The target is an FT-like protein from flowering plants, a relative of the flowering signal florigen. The binder is a 64-residue miniprotein.

Target sequence: MPSGSRDPLVVGGVIGDVLDPFEYSIPMRVTYNNRDVSNGCEFKPSQVVNQPRVNIGGDDLRNFYTLIAVDPDAPSPSDPNLREYLHWLVTDIPATTGASFGHEVVTYESPRPMMGIHRLVFVLFRQLGRETVYAPGWRQNFNTKEFAELYNLGLPVAAVYFNIQRESGSGGRRLY

Starting binder: MDKADILLDVLDDIEKEYPNVENIEMELLDIDGDEYIGVTAEVDGKQKKFLYKIEDGKAILVKQ

This is the structural model for those sequences.
Amino acid sequence: MPSGSRDPLVVGGVIGDVLDPFEYSIPMRVTYNNRDVSNGCEFKPSQVVNQPRVNIGGDDLRNFYTLIAVDPDAPSPSDPNLREYLHWLVTDIPATTGASFGHEVVTYESPRPMMGIHRLVFVLFRQLGRETVYAPGWRQNFNTKEFAELYNLGLPVAAVYFNIQRESGSGGRRLY
Amino acid sequence: MDKADILLDVLDDIEKEYPNVENIEMELLDIDGDEYIGVTAEVDGKQKKFLYKIEDGKAILVKQ
């Protein structure tokens, strides 16, 4: 079964750069200020300053999920030597709820790219059970696949991404 | 206490009172600065709603 020939995650390089191929099994909706994220859409940095609302499906409130947001294009897509940059890590999200019910291990940091078009990738994993997850020492050079292996998360159950680049007229650079 | 723990306690509380409950949905609510869990569920084909207030890491049923 060709699961990814027209898959926007394949077209967008998310499968390959961040994830192995997987089967969607859990609905996930990521919303910034009443605008839903759809694969390959563009958001401006000013539109994603605050963390989004994330809602997930499933059917058993006793099943838990891990949500990860990463940028594989940091600091620039032509030389992504910080791939992946971890923007958000939320664990223990009960099925049929959302990130607000989860345990925030790494706080949301909004993407502010200075060079090139970056992808911000949201990935959802089903947990085998509840487990204490430790924040990494820093956000750069995060490896989503290795993290999933470390905590026995298996393959993703959902993912979505948007594109983001520096806004016109935002000439000053912010390092913080 | 993690919000997931509180959610599980609410689920246990409802299932103890209504063992035949189905289609349980929960949402986190902010009402005048206080956190609540709003619950919608189905008991014997009829919708029931519950409101729990979160205080000191515990959920307290305040409306049914």

The site combines a hydrophobic patch (target Leu61, Phe64, Pro94 and Phe101) with polar neighbours, including Arg62, Asp92, Thr96 and Arg130. All structures and outcomes here are model predictions, and experiments might disagree. Each design is built on, and compared with, the best design so far.

Q: Binder Lys3, in the first helix, rests on target Phe101, and Leu28, in the first strand, on target Ser100 and Phe101. Does p.Lys3Leu + p.Leu28Met hurt binding?

A: Yes, predicted binding suffers badly. The binder finds no reliable placement, leaving no contacts to explain the loss or to show which swap matters.

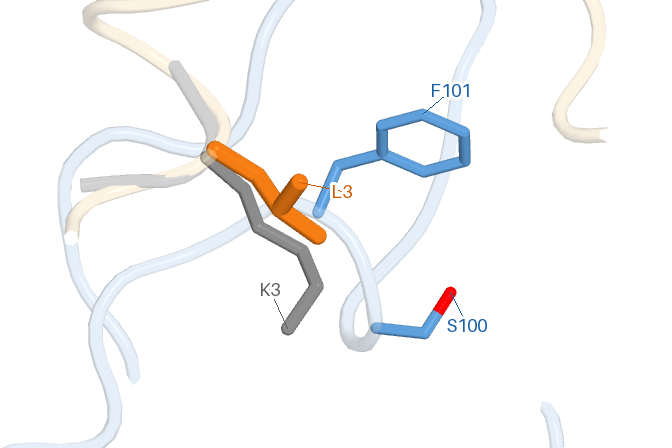
The p.Lys3Leu swap beside target Ser100 and Phe101, with the old side chain gray, the new one orange and target residues blue. Here and below, any dashes link polar atoms that lie close in one sampled model; only those that persist from model to model count as bonds in the text.

Q: Binder Asp2, in a loop, pairs with target Arg130 but sits near the similarly charged Asp92. Helical Leu7 touches target Leu61, Pro94 and Phe101. Would p.Asp2Gln + p.Leu7Ala compromise the hold?

A: Unlikely; the modelled hold tightens. Gln2 grazes target His103 and Arg130, while Ala7 keeps only Phe101. Binder Ala4 gains packing on target Pro94 and a backbone hydrogen bond with Phe101, and binder Leu8 reaches target Leu61. Less repulsion and less bulk may together let the helix settle closer. Both swaps carry forward.

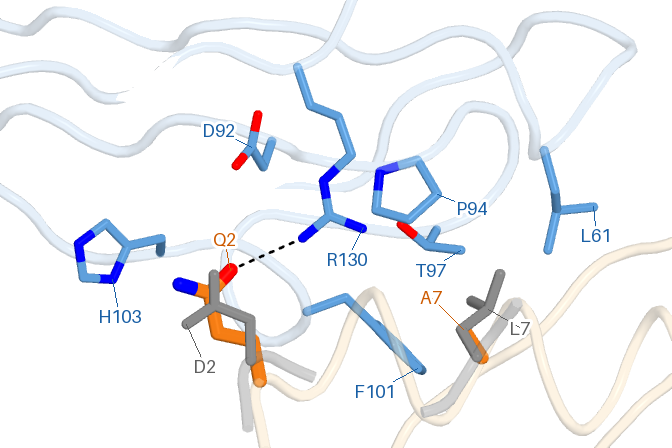
The p.Asp2Gln + p.Leu7Ala swaps among target Leu61, Asp92, Pro94, Phe101, His103 and Arg130.

Q: What's the verdict on p.Gln2Leu + p.Ala4Ile, at the binder residues that graze target His103 and Arg130 and nestle against Pro94 and Phe101, respectively?

A: Unfavourable: much weaker predicted binding. Leu2 meets target His103, and Ile4 adds Phe64 and Arg130. But binder Leu8 leaves target Leu61 and Arg62, and binder Met26 loses its backbone bond with target Thr96. The added bulk may lever the binder out of position.

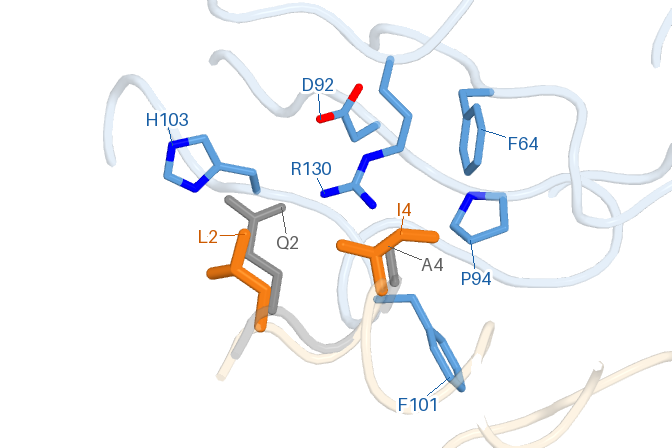
The p.Gln2Leu + p.Ala4Ile swaps near target Phe64, Pro94, Phe101, His103 and Arg130.

Q: Binder Lys3 lies against target Phe101, which strand residue Glu27 only brushes. How would you characterise p.Lys3Pro + p.Glu27Asp?

A: Unfavourable: computed binding drops. Pro3 retains Phe101 and Asp27 hydrogen-bonds to target Asn55, so the contacts offer little explanation. Aspartate's poor fit to strands could contribute.

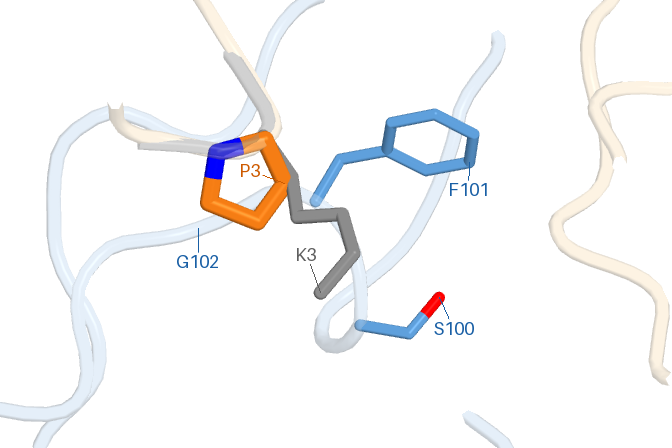
The p.Lys3Pro swap beside target Ser100, Phe101 and Gly102.

Q: Binder Met26, in the first strand, touches target Leu61 and bonds backbone to backbone with Thr96. Before p.Met26Leu goes on an order sheet, does it hurt binding?

A: Yes, predicted binding falls sharply. Leu26 keeps those contacts and even adds target Thr97 and Phe101. Perhaps branched leucine fits less comfortably than slender, flexible methionine.

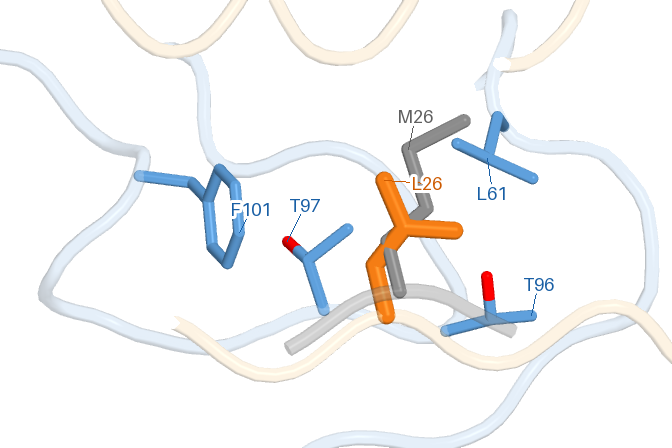
The p.Met26Leu swap among target Leu61, Thr96, Thr97 and Phe101.

Q: Helical binder Asp5 forms a salt bridge with target Arg130, while Met26 meets target Leu61 and Thr96. Would p.Asp5Ser + p.Met26Leu loosen the grip?

A: Very likely: the predicted loss is large, and no dependable pose emerges. Leu26 is already costly alone, so the serine's share is unclear.

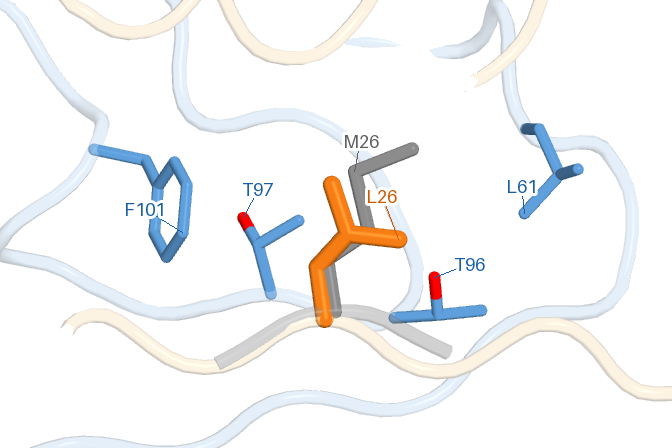
The p.Met26Leu swap with target Leu61, Thr96, Thr97 and Phe101.

Q: Binder Ile24, in a loop, leans on target Leu61 and makes a backbone hydrogen bond to Thr96. What's the verdict on p.Ile24Asp?

A: Weaker predicted binding. Asp24 preserves the hydrogen bond but gives up Leu61, probably because a short, charged side chain makes a poor partner for leucine.

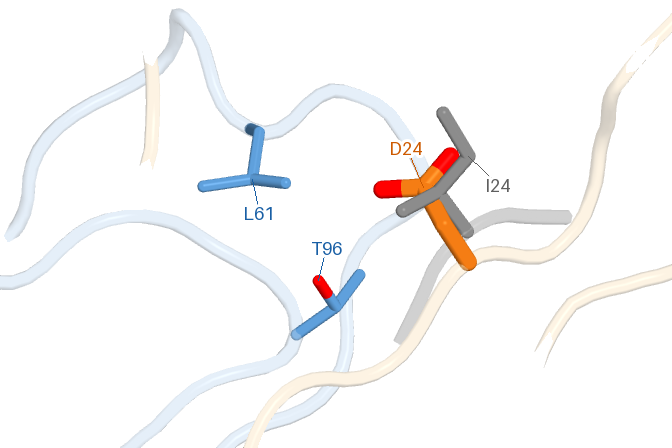
The p.Ile24Asp swap near target Leu61 and Thr96.

Q: What is the effect of p.Asp5Tyr, at the binder's salt bridge to target Arg130?

A: Modelled binding suffers. Tyr5 lies against the arginine, but a neutral ring apparently cannot replace the attraction between opposite charges.

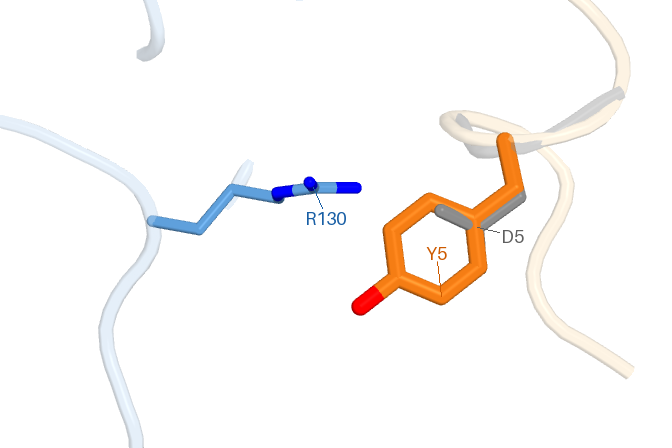
The p.Asp5Tyr swap beside target Arg130.

Q: Binder Glu15, in the helix, forms a salt bridge with target Arg62, and strand residue Glu25 rests on target Thr96. Does p.Glu15Pro + p.Glu25Asp hurt?

A: Yes, severely, in the prediction. Pro15 has no lasting target contact, and Asp25 just skims target Asn55 and Thr96. Binder Leu8 and Ile24 both lose target Leu61, and Leu8 also loses Arg62. Proline removes a charge and may distort the helix, though neither swap is tested alone.

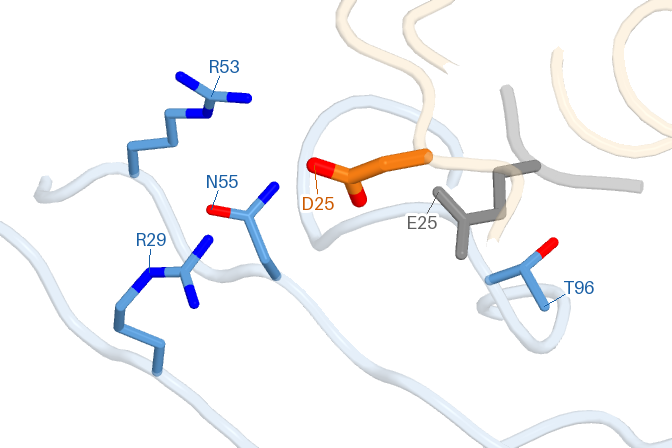
The p.Glu25Asp swap near target Arg29, Arg53, Asn55 and Thr96.

Q: Helical binder Leu8 sits against target Leu61, Arg62 and Phe64, while Glu27 brushes target Phe101. Would p.Leu8Arg + p.Glu27Asp compromise the hold?

A: Yes, the computed hold is far weaker. Asp27 again bonds to target Asn55, while Arg8 brings positive charge close to target Arg62. Binder Asp12 loses its salt bridge to that arginine, and binder Ile24 leaves target Leu61. Repulsion and lost packing are plausible causes, although Asp27 may contribute.

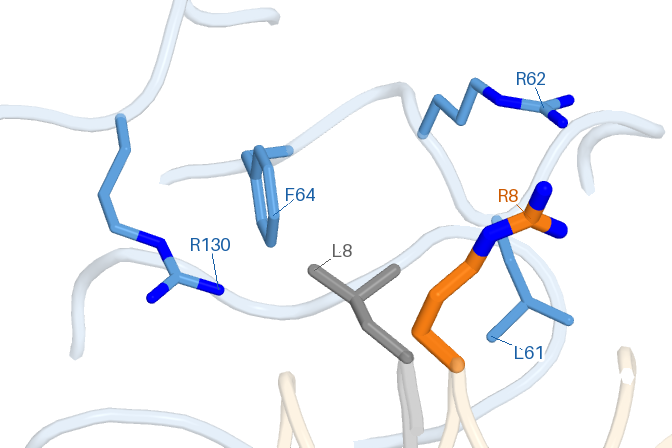
The p.Leu8Arg swap among target Leu61, Arg62, Phe64 and Arg130.

Q: What's the verdict on p.Glu25Thr, where the binder's first strand rests on target Thr96?

A: Favourable: stronger predicted binding. Thr25 touches the same partner, so contacts alone don't explain the gain. Threonine suits strands and may steady the backbone beside binder Met26. This swap joins Gln2 and Ala7 in the best design so far.

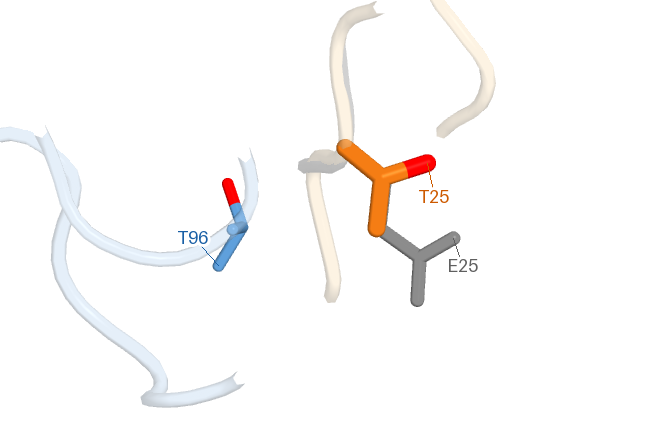
The p.Glu25Thr swap beside target Thr96.

Q: Binder Met26 now touches target Leu61 and Phe101, alongside its Thr96 bond. Ile37, in the second strand, also meets Phe101. How would you characterise p.Met26Leu + p.Ile37Ala?

A: Unfavourable: predicted binding declines. Leu26 keeps Thr96 and Phe101 but loses Leu61, and Ala37 scarcely reaches Phe101. Thinner hydrophobic packing may be responsible.

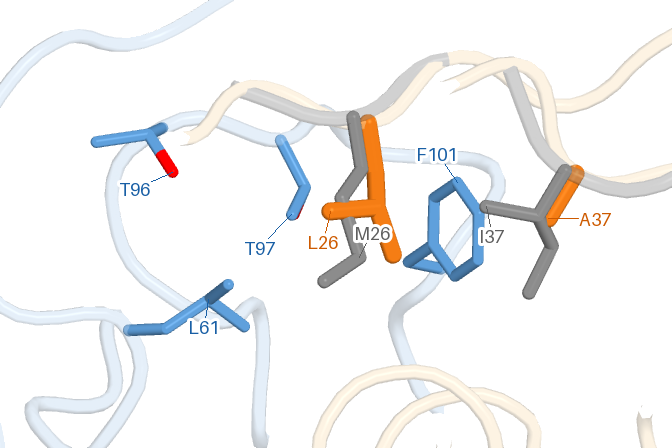
The p.Met26Leu + p.Ile37Ala swaps near target Leu61, Thr96, Thr97 and Phe101.

Q: With binder Thr25 in place, does p.Met26Leu alone hurt, at the position meeting target Leu61, Thr96 and Phe101?

A: Yes, modelled binding suffers. Leu26 retains all those partners, again suggesting that shape matters. The previous loss therefore cannot simply be blamed on Ala37.

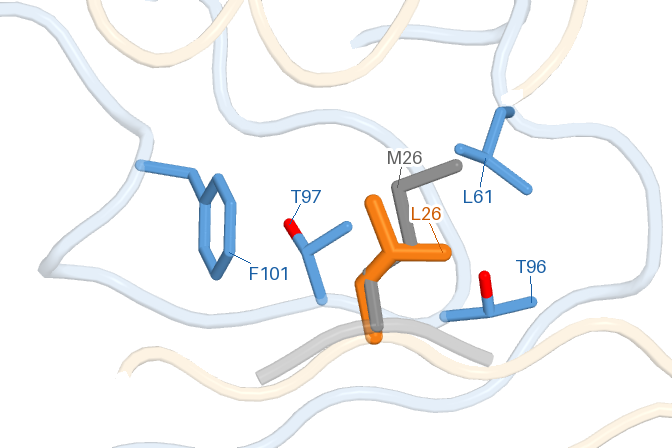
The p.Met26Leu swap amid target Leu61, Thr96, Thr97 and Phe101.

Q: In the helix, binder Lys3 touches target Phe101, and Leu11 touches target Arg62. Would p.Lys3Tyr + p.Leu11Phe weaken the hold?

A: Yes, it is expected to slacken. Tyr3 keeps Phe101 and Phe11 adds target Leu61, but binder Glu15 loses its salt bridge to Arg62 and binder Thr25 leaves target Thr96. The larger rings may shift the binder.

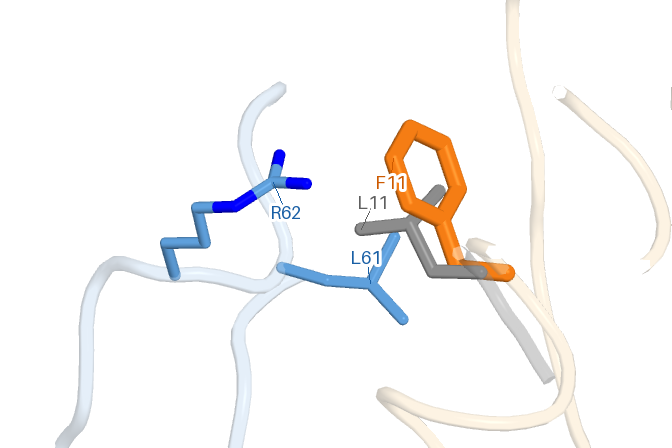
The p.Leu11Phe swap beside target Leu61 and Arg62.

Q: What's the verdict on p.Ile37Lys, where the binder's second strand meets target Phe101?

A: Much weaker predicted binding, with no trustworthy pose. A charge in this hydrophobic cluster could disturb the interface or the binder's own fold.

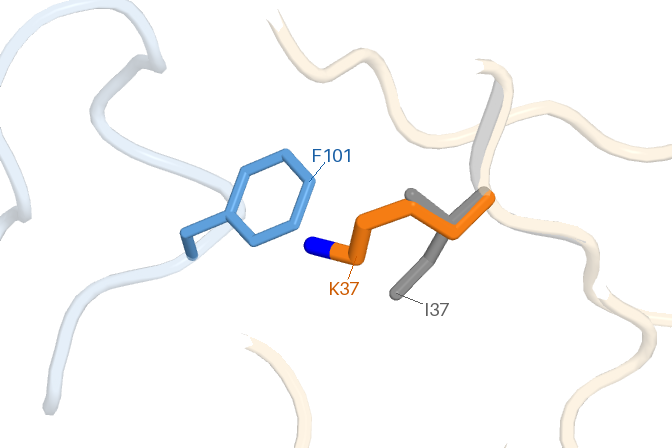
The p.Ile37Lys swap, overlaid on the earlier design's pose, beside target Phe101.

Q: Binder Asp5 still pairs with target Arg130. What does p.Asp5Tyr do now that Thr25 is present?

A: Computed binding drops. Tyr5 both touches and hydrogen-bonds to Arg130, while binder Gln2 loses its own hydrogen bond there. Again, the arginine seems to prefer a carboxylate.

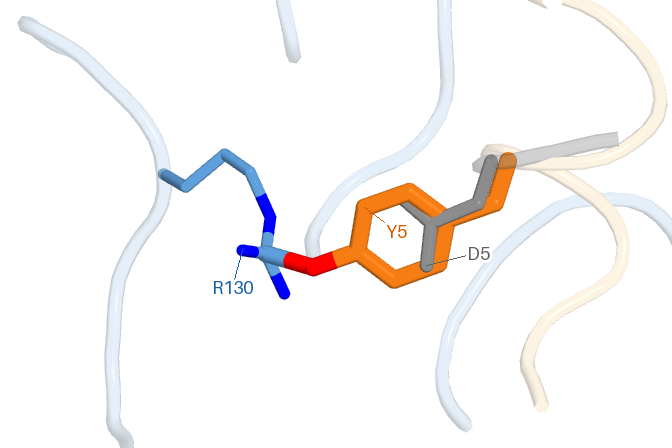
The p.Asp5Tyr swap next to target Arg130.

Q: Does p.Lys3Tyr alone, at the helix position resting on target Phe101, hurt binding?

A: No, it is predicted to be essentially neutral, and Lys3 stays. Tyr3 keeps the same contact. This points to Phe11, alone or in combination, as the trouble in the earlier pair.

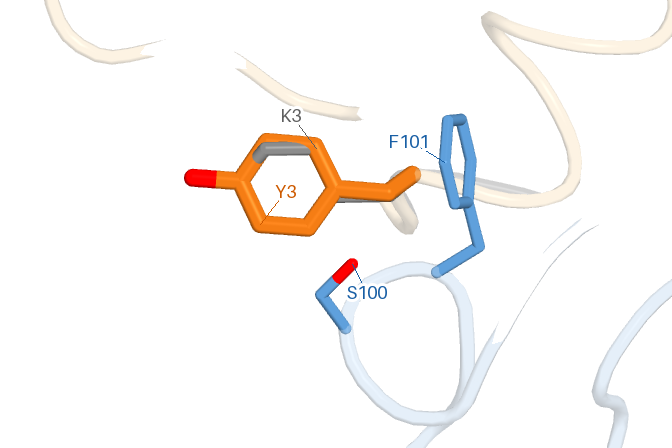
The p.Lys3Tyr swap beside target Ser100 and Phe101.

The best design overall carries p.Asp2Gln + p.Leu7Ala + p.Glu25Thr. It is predicted to bind better than the starting binder, with a confidently modelled interface.

Final binder: MQKADIALDVLDDIEKEYPNVENITMELLDIDGDEYIGVTAEVDGKQKKFLYKIEDGKAILVKQ

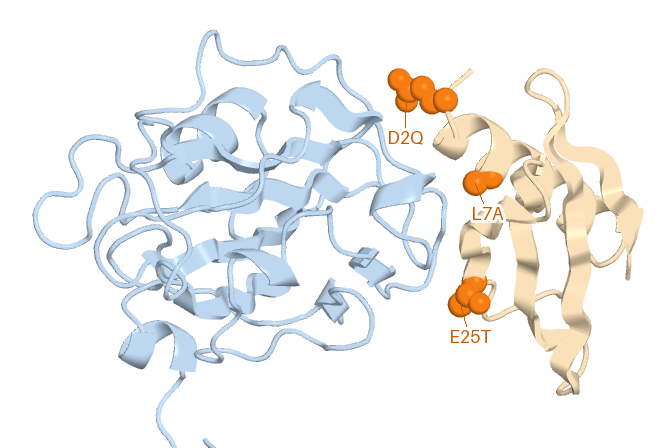
The whole final complex, with the target pale blue, the binder pale orange and side chains that differ from the start as orange spheres.

So what does this target want? The predictions favour close-fitting hydrophobic side chains over its Leu61, Phe64, Pro94 and Phe101: binder Leu8, Ile24, Met26, Leu28 and Ile37, with small alanines at 4 and 7. Binder Ala4 and Met26 also anchor the backbone to target Phe101 and Thr96, respectively.

Around that patch, they favour binder Asp5 facing target Arg130, and binder Leu11, Asp12 and Glu15 facing target Arg62. Neutral Gln2 appears to suit the spot near target Asp92, Thr25 suits the strand, and position 3 accepts lysine or tyrosine.

They disfavour charge at binder positions 24 and 37, leucine at 26 and tyrosine at 5. Evidence from paired swaps also cautions against arginine at 8, proline at 15 and extra bulk at 4 or 11.